# A nanobody against the BRCT domain of a DNA ligase

The target is the BRCT domain of DNA ligase from Fusobacterium nucleatum subsp. nucleatum.

Target sequence: NVNPNFVGKNFLFTGTLKHFTREQIKEEIEKLGGKNLSSVSKNLDYLIVGEKAGSKLKKAQEIPTIKILTEEEFIELKDKFD

Starting nanobody, numbered sequentially along the chain: EVQLVESGGGLVQPGGSLRLSCAASGGTISRSFMGWFRQAPGKEREFVAAILVRLSVTAYADSVKGRFTISADNSKNTAYLQMNSLKPEDTAVYYCAKRSLGLSTDWGQGTLVTVSS

Backbone model:
Amino acid sequence: NVNPNFVGKNFLFTGTLKHFTREQIKEEIEKLGGKNLSSVSKNLDYLIVGEKAGSKLKKAQEIPTIKILTEEEFIELKDKFD
Amino acid sequence: EVQLVESGGGLVQPGGSLRLSCAASGGTISRSFMGWFRQAPGKEREFVAAILVRLSVTAYADSVKGRFTISADNSKNTAYLQMNSLKPEDTAVYYCAKRSLGLSTDWGQGTLVTVSS
């Protein structure tokens, strides 16, 4: 019974974010029970992509288990239609 | 104009199961969040479940985790809520919601779920 959520999930962000500073998004991920990673690997669950994303996005696209979210999609998921 | 039509509500005994459906028209669900909310008499509407349809990424209220499953079928433009192990406290009117990024939420009319012995 798979119930994907943010608790216990590994996150990384890349590119320039519109709504968060680097510190703010890391704090938000931790509040949701997630963990911030420093690199793309098979252990990464979510990559949050801002503008001008580079090599981390390209690497993530090669690993099909990684879910690539826009910043706006991440915000909507965390707010639960709030 | 987006319209959402819920179905599948009814009377069920504790421990039973129901499957709710939310058929959308006037807009595709494929790039939207679909969600379920519920409102019991005398209480405020509360979040139940949501799905980002594009990626099948879900979120659940703590009270329903492990018992309820949200899903979507793009070919039928329909979202579903499978409700197992139902309890009397799940009794409520269940509302389907659709939100595209940057837009307001569209709401269905609701379907009543009554869990009673």
């Amino acid at each position: 019974n798979v119930n994907p959520n943010f608790v216990g999930k590994n996150f990384l962000f890349t590119g320039t974010l519109k709504h968060f500073t680097r510190e703010q998004i890391k704090e938000e991920i931790e509040k949701l029970g997630g963990k911030n990673l420093s690199s793309v690997s098979k252990n990464l669950d979510y990559l949050i992509v801002g503008e001008k994303a580079g090599s981390k996005l390209k690497k993530a696209q090669e690993i099909p288990t990684i879910k690539i979210l826009t910043e706006e999609e991440f915000i909507e998921l965390k707010d639960k239609f709030d | 104009e987006v319209q959402l039509v819920e179905s599948g509500g009814g009377l069920v005994q504790p421990g039973g199961s129901l499957r709710l459906s939310c058929a959308a028209s006037g807009g595709t669900i494929s790039r939207s969040f679909m969600g379920w909310f519920r409102q019991a008499p005398g209480k405020e509407r509360e979040f139940v479940a949501a799905i980002l349809v594009r990626l099948s990424v879900t979120a659940y209220a703590d009270s329903v985790k492990g018992r309820f499953t949200i899903s979507a079928d793009n070919s039928k433009n329909t979202a579903y809520l499978q409700m197992n192990s139902l309890k009397p406290e799940d009794t409520a009117v269940y509302y389907c919601a659709k939100r595209s990024l940057g837009l307001s939420t569209d709401w269905g009319q609701g379907t009543l779920v009554t869990v009673s012995s």

Every structure and every change in binding we discuss is a computed prediction, and none is measured.

## The CDR loops and the target's acidic helix

In trial 1, the pair L52->V and R54->G is expected to weaken binding greatly. In the starting nanobody, L52 rests against the target's E73, while R54 forms a salt bridge with that glutamate and a hydrogen bond to the backbone of the target's I68. Valine has less reach, glycine has no side chain, and the variant cannot be placed on the target with confidence. The starting design remains our parent sequence, the best so far, on which each trial builds.

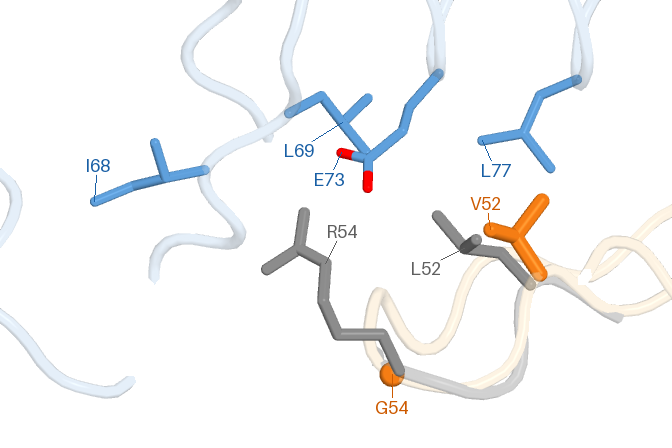
L52->V and R54->G are overlaid on the parent pose near the target's I68 and E73, with old side chains gray, new ones orange and target residues blue. In every panel, a dashed line is a polar contact in that particular model; a bond that most other predictions lack is treated as absent in the text.

Trial 2 combines F33->Y, L52->M and R99->K, and the predicted outcome is a much less stable complex. The binder's F33, in CDR1, lies against the target's E73, E76, L77 and F81, while R99, in CDR3, pairs with E76 and contacts F81. An added hydroxyl may crowd the ring's site, but with L52 also changed and no reliable structure, we cannot single out a cause.

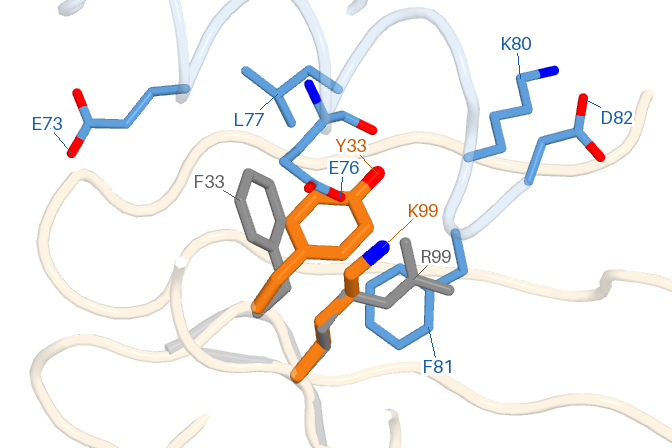
R99->K and F33->Y are overlaid on the parent pose near the target's E73, E76, L77 and F81.

For trial 3, with F33->N, G35->Y and A50->N, we compute far weaker binding. The binder's F33 and A50 both touch the target's F81, and G35 just grazes it. Two polar amides and a bulky ring probably suit this close, nonpolar neighborhood poorly, and no dependable pose emerges.

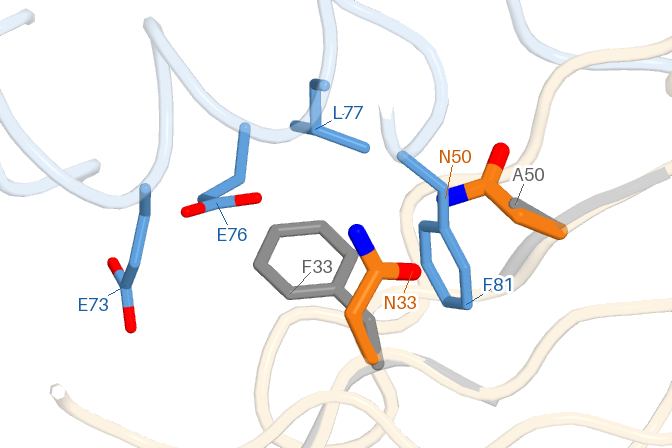
F33->N and A50->N are overlaid on the parent pose near the target's L77 and F81.

In trial 4, the model suggests that G35->M with L101->P leaves affinity higher than before. Methionine reaches the target's F81, and proline keeps the leucine's contacts with the target's E72 and E73, though not E76. Elsewhere, the binder's F47 leaves K80, A97 leaves F81, and R99 loses its hydrogen bond to the F81 backbone. Proline may help by stiffening CDR3, though the contacts alone do not account for the gain. Both mutations enter the parent sequence.

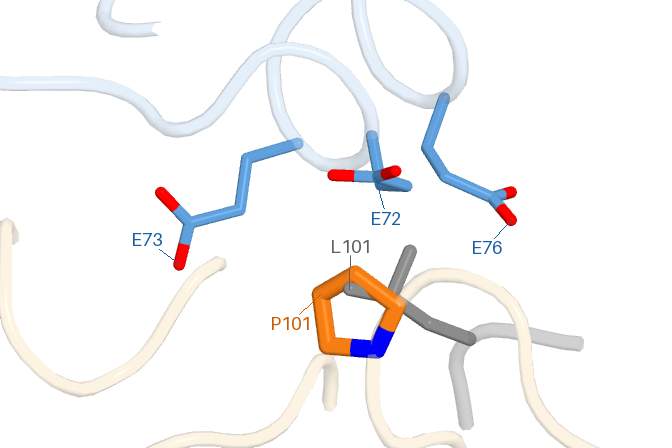
L101->P is shown beside the target's E72, E73 and E76.

Given F33->L and R54->L, the variant in trial 5 is expected to fall far short of the parent sequence. Leucine is hydrophobic, but it lacks the broad face that the binder's F33 presents to the target's helix, and it cannot supply R54's salt bridge or hydrogen bond. The model finds no convincing arrangement for the complex.

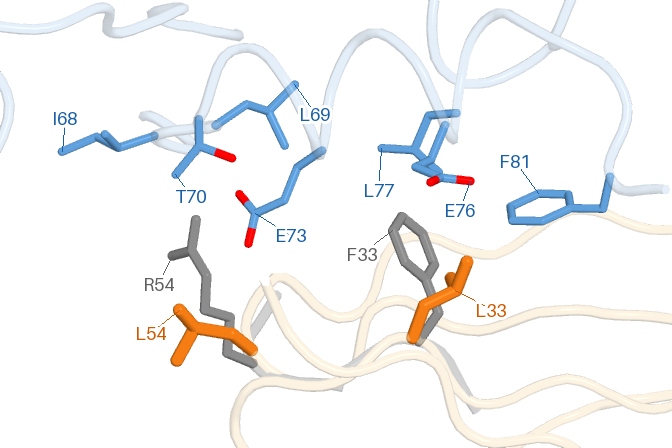
F33->L and R54->L are overlaid on the parent pose near the target's I68, E73, L77 and F81.

## CDR2 along the target's strand

In trial 6, R54->L with L55->M is expected to weaken binding severely. The binder's L55 sits against the target's K67 and L69, and its backbone hydrogen-bonds to K67. Methionine could in principle keep that backbone bond, so I suspect the loss of arginine's charge next to the target's E73. The pose is again uncertain, however, and neither mutation is tested alone.

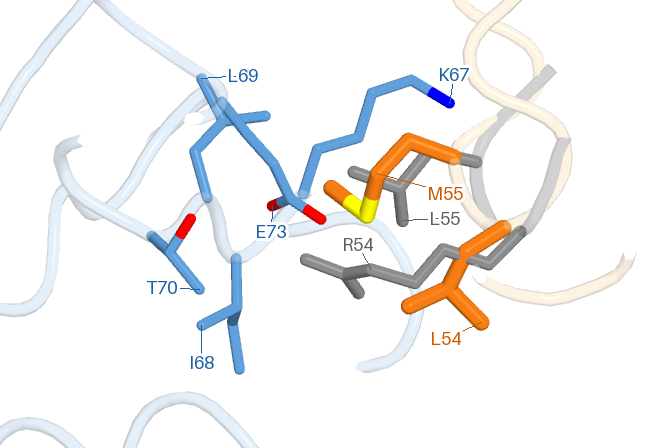
R54->L and L55->M are overlaid on the parent pose near the target's K67, I68, L69 and E73.

Trial 7 brings V57->I, T58->Q and R99->K, with the predicted outcome of a more stable complex. Isoleucine keeps the valine's contacts with the target's K67 and L77 and also reaches N5. The backbone at binder position 58, already hydrogen-bonded to N5, now bonds to the target's N3 too. Lysine preserves the salt bridge to E76, and the framework residue D62 gains a hydrogen bond to the target's N1. A wider hold on the target's N-terminal segment plausibly explains the gain, and all three mutations carry forward.

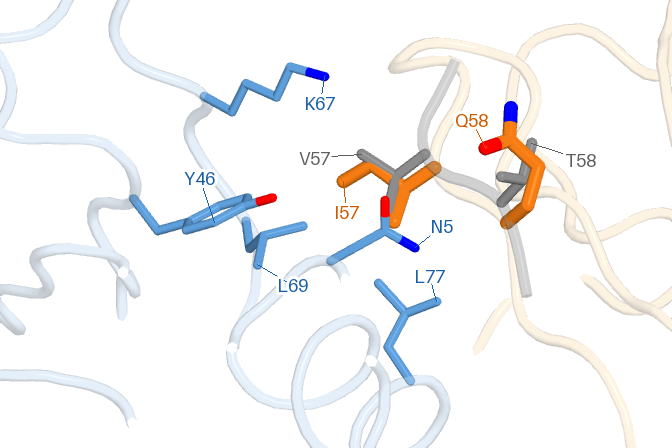
V57->I and T58->Q are shown near the target's N5, K67 and L77.

## The interface rim and the target's F81

For S32->Y, L103->G and T105->D in trial 8, we compute weaker binding. None of these binder positions touches the target steadily, before or after. Yet the binder's F33, M35 and F47 all lose contact with the target's F81, and M35 meets K80 instead. The effect seems indirect, perhaps a change in loop shape that loosens the fit around F81.

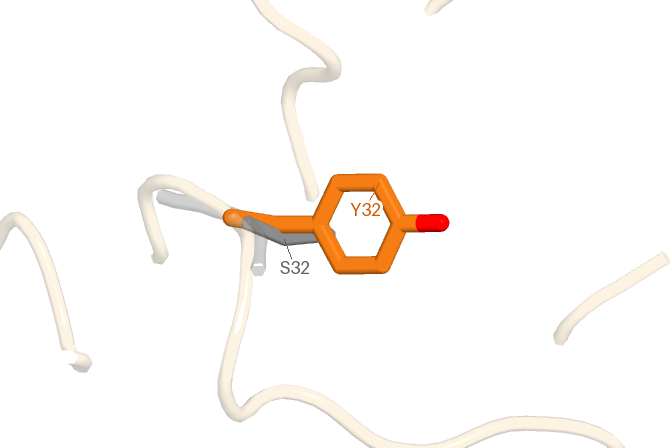
S32->Y is shown with no target residue close enough to be drawn.

In trial 9, the model suggests that S32->Y, M35->G and T105->D leave affinity much higher than before. The binder's Y32 and D105 make no lasting target contact. Returning position 35 to glycine removes its contact with the target's F81, while the binder's K99 now lies against that ring.

Trials 8 and 9 share two mutations, so the difference between them lies in restoring G35, keeping L103, or both. Removing methionine may give F81 room to settle, although we cannot tell what Y32 and D105 contribute. This variant becomes the parent sequence.

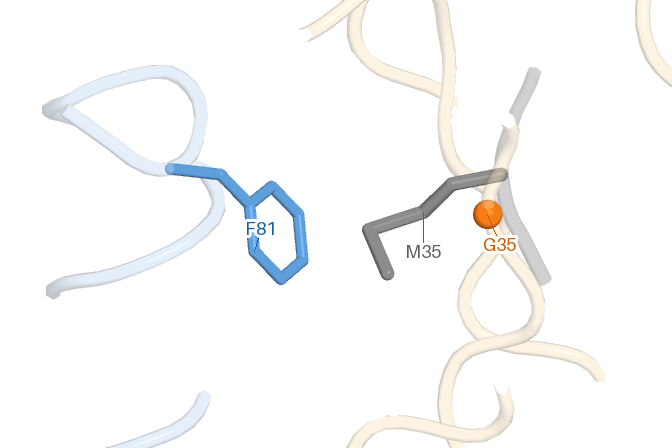
M35->G is shown beside the target's F81.

Given F33->Y, Q58->T and S104->P, the variant in trial 10 is expected to bind far less well than the parent sequence, and its placement is unresolved. The binder's Q58 contacts the target's N3 and N5 through backbone, which threonine could also do, and S104 has no steady partner. As in trial 2, tyrosine may fit poorly against the target's helix, though proline could also distort CDR3.

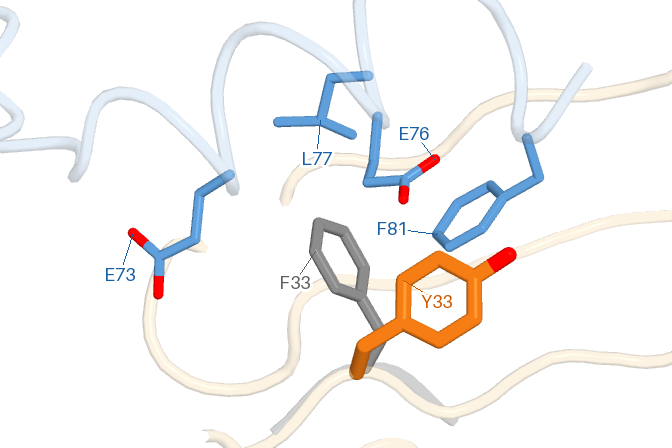
F33->Y is overlaid on the parent pose near the target's E73, E76, L77 and F81.

In trial 11, A50->G, L55->I and P101->E are expected to weaken binding sharply. Glycine removes the methyl group that meets the target's F81, and isoleucine reshapes the side chain lying on the target's K67. Glutamate brings negative charge to a position beside the target's E72. Repulsion is plausible, but there is no trustworthy structure to check it against.

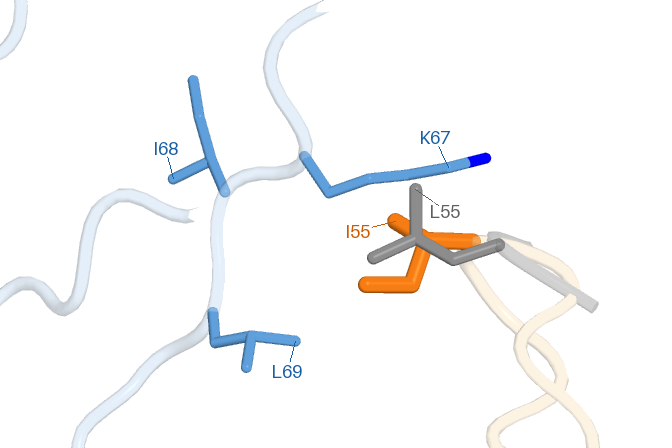
L55->I is shown near the target's K67, I68 and L69.

## CDR3 and the flanking loops

Trial 12 makes F33->V, K99->R and P101->L, and the predicted outcome is a strongly destabilized complex. Here the nanobody shifts on the target. V33 meets the target's I68 in place of the helix and F81. R99 leaves F81 to touch P64 and hydrogen-bond to the backbones of I63 and I66, while L101 moves from E72 to L69 and E73. The binder's F47 and A50 also let go of F81. The starting design holds the original site with R99 and L101, so losing the F33 ring is the likeliest cause of the shift.

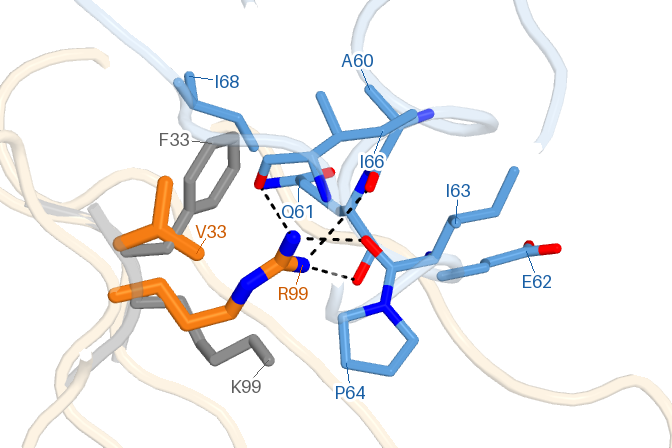
K99->R and F33->V are shown near the target's I63, P64, I66 and I68, with the old binder overlaid on the new pose.

For Q58->T, K99->R and P101->A in trial 13, we compute weaker binding. Threonine keeps the backbone bonds to the target's N3 and N5. Arginine stays on F81 and adds a salt bridge to E76, and alanine touches E73 as well as E72. The binder's A59 and G102 also gain contacts, with F81 and E76 respectively. These additions do not explain the decline; CDR3 may simply be less well held without proline.

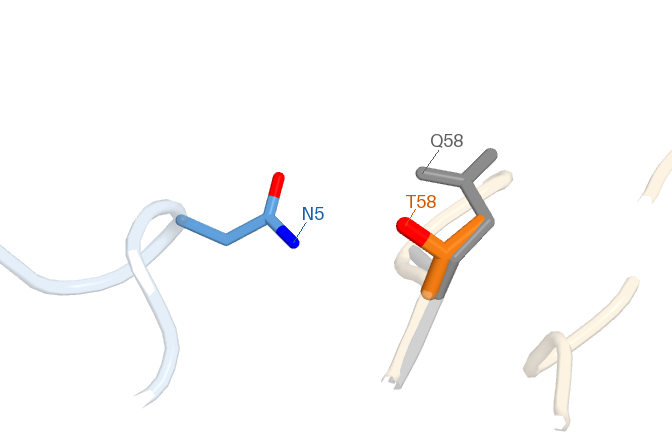
Q58->T is shown beside the target's N5.

In trial 14, the model suggests that L52->F with A59->G leaves affinity far lower than before, with no well-defined pose. The binder's L52 abuts the target's E73, while A59 only brushes N3, L77 and K80. Glycine may loosen CDR2. Alternatively, position 52 may need leucine's particular shape, since variants with smaller, more flexible and now bulkier side chains there all fare poorly.

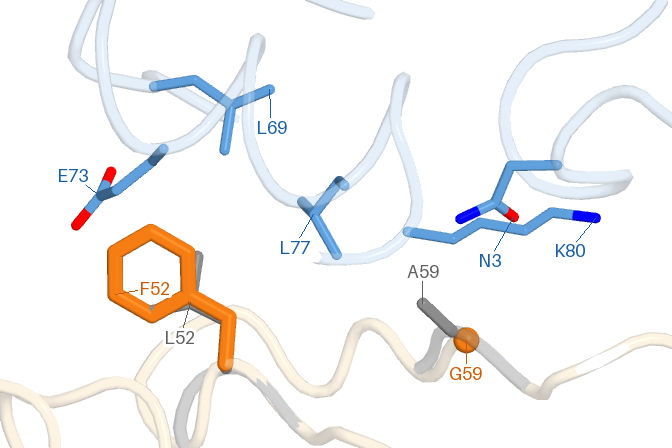
L52->F and A59->G are overlaid on the parent pose near the target's N3, E73, L77 and K80.

Given F33->R, R54->G and P101->K, the variant in trial 15 is expected to trail the parent sequence by a wide margin. Positive charges might seem to suit the target's E72, E73 and E76. But these mutations remove the ring against L77 and F81, the existing salt bridge to E73 and the proline beside E72. No credible pose results, suggesting that added charge cannot replace this fit.

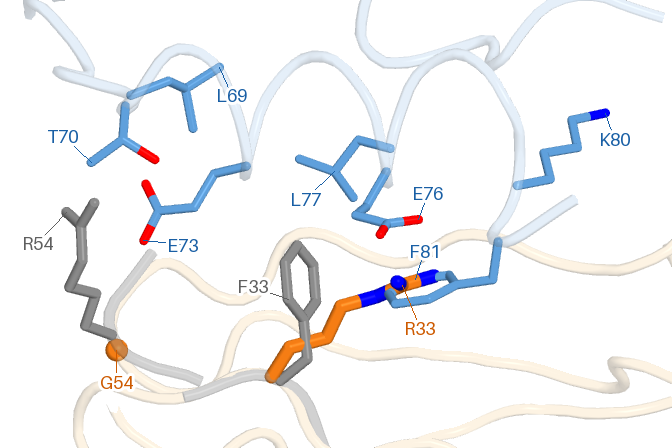
F33->R and R54->G are overlaid on the parent pose near the target's E73, E76, L77 and F81.

## Between the target's N-terminal segment and its helix

In trial 16, I57->W, A59->N and P101->H are expected to weaken binding greatly. The binder's I57 fits among the target's N5, K67 and L77, where tryptophan is probably too large. Asparagine adds polar bulk near L77, and histidine replaces the proline at E72. With the complex poorly defined, any of these could be responsible.

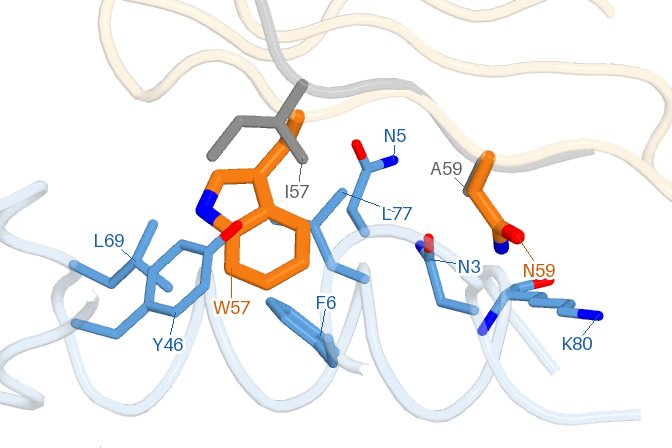
I57->W and A59->N are overlaid on the parent pose near the target's N3, N5, L77 and K80.

Trial 17 introduces L52->R, I57->L and K99->P, and the predicted outcome is a far less stable complex, with no clear binding position. Arginine might pair with the target's E73, but the binder's R54 already does so. Leucine moves the branch point of the side chain facing the target's L77, and proline removes the long lysine that lies on F81. Each could disturb a close fit.

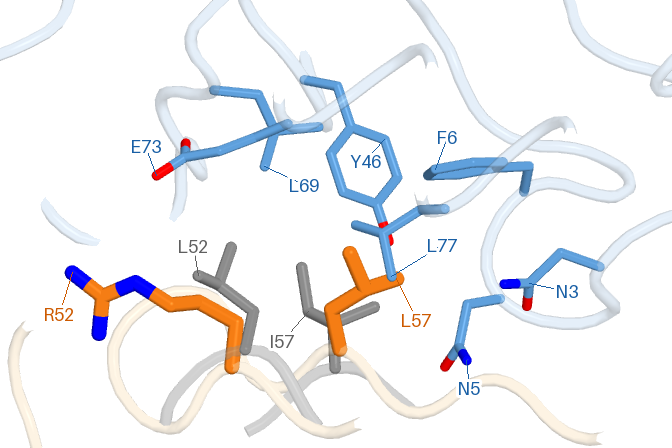
I57->L and L52->R are overlaid on the parent pose near the target's N5, E73 and L77.

For Q58->A, K99->R and P101->S in trial 18, we compute much weaker binding. Alanine retains the backbone bonds to the target's N3 and N5, and arginine still contacts F81. Serine, however, only skims the target's E72, and the binder's D62 loses contact with N1. These small changes hardly explain so large a drop, though as in trial 13, losing proline may relax CDR3.

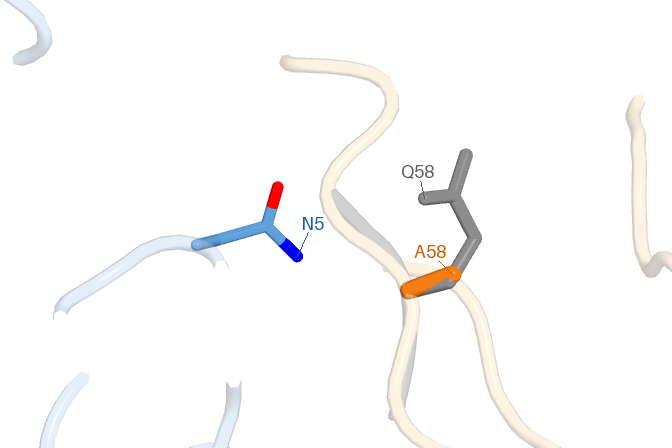
Q58->A is shown beside the target's N5.

In trial 19, the model suggests that A50->S with I57->V leaves affinity far lower than before, and the pose becomes unreliable. Serine puts a hydroxyl next to the target's F81, while valine shortens the side chain that reaches N5. Earlier parent sequences keep a defined pose with V57, which makes position 50 the stronger suspect, though this variant does not isolate it.

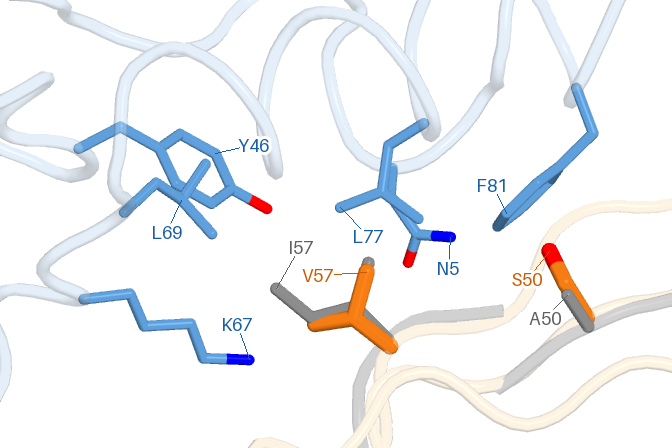
I57->V and A50->S are overlaid on the parent pose near the target's N5, K67, L77 and F81.

## What this target asks of a binder

The best design overall comes from trial 9 and carries S32->Y, V57->I, T58->Q, R99->K, L101->P and T105->D. It is predicted to bind far better than the starting nanobody, through a confidently modelled interface.

Its sequence is: EVQLVESGGGLVQPGGSLRLSCAASGGTISRYFMGWFRQAPGKEREFVAAILVRLSIQAYADSVKGRFTISADNSKNTAYLQMNSLKPEDTAVYYCAKKSPGLSDDWGQGTLVTVSS

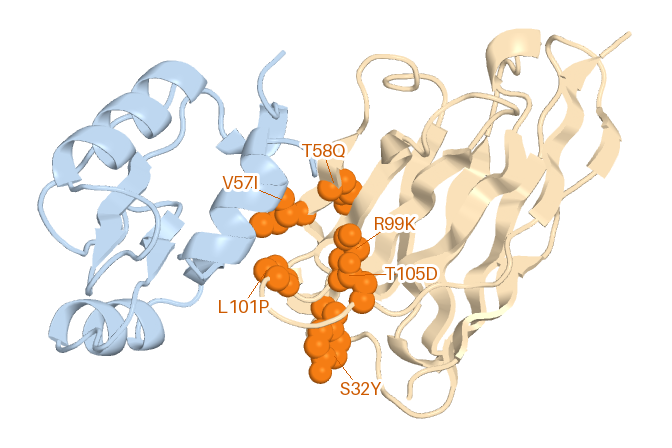
The whole final complex shows the target in pale blue, the binder in pale orange and the side chains that differ from the start as orange spheres.

The predictions favor a close, largely nonpolar fit around the target's L77 and F81. The binder's F33 spans both and also meets E73 and E76, while F47, a small A50 and the long chain of K99 surround F81. Glycine at position 35 appears to leave useful room.

In CDR2, they favor leucine at 52 against the target's E73, and arginine at 54 for the salt bridge to E73 and the hydrogen bond to I68. L55 covers the target's K67, and a medium-sized, branched I57 fits among N5, K67 and L77. Q58 holds N3 and N5 through its backbone, and the framework's D62 touches N1 and pairs with K80. In CDR3, proline is preferred at 101, beside the target's E72.

Because mutations always come in groups, these preferences are inferences. Still, the predictions argue against replacing the binder's F33, A50, L52 or R54, even conservatively, against much more bulk at 57, and against trading a snug fit for extra charge or additional contacts.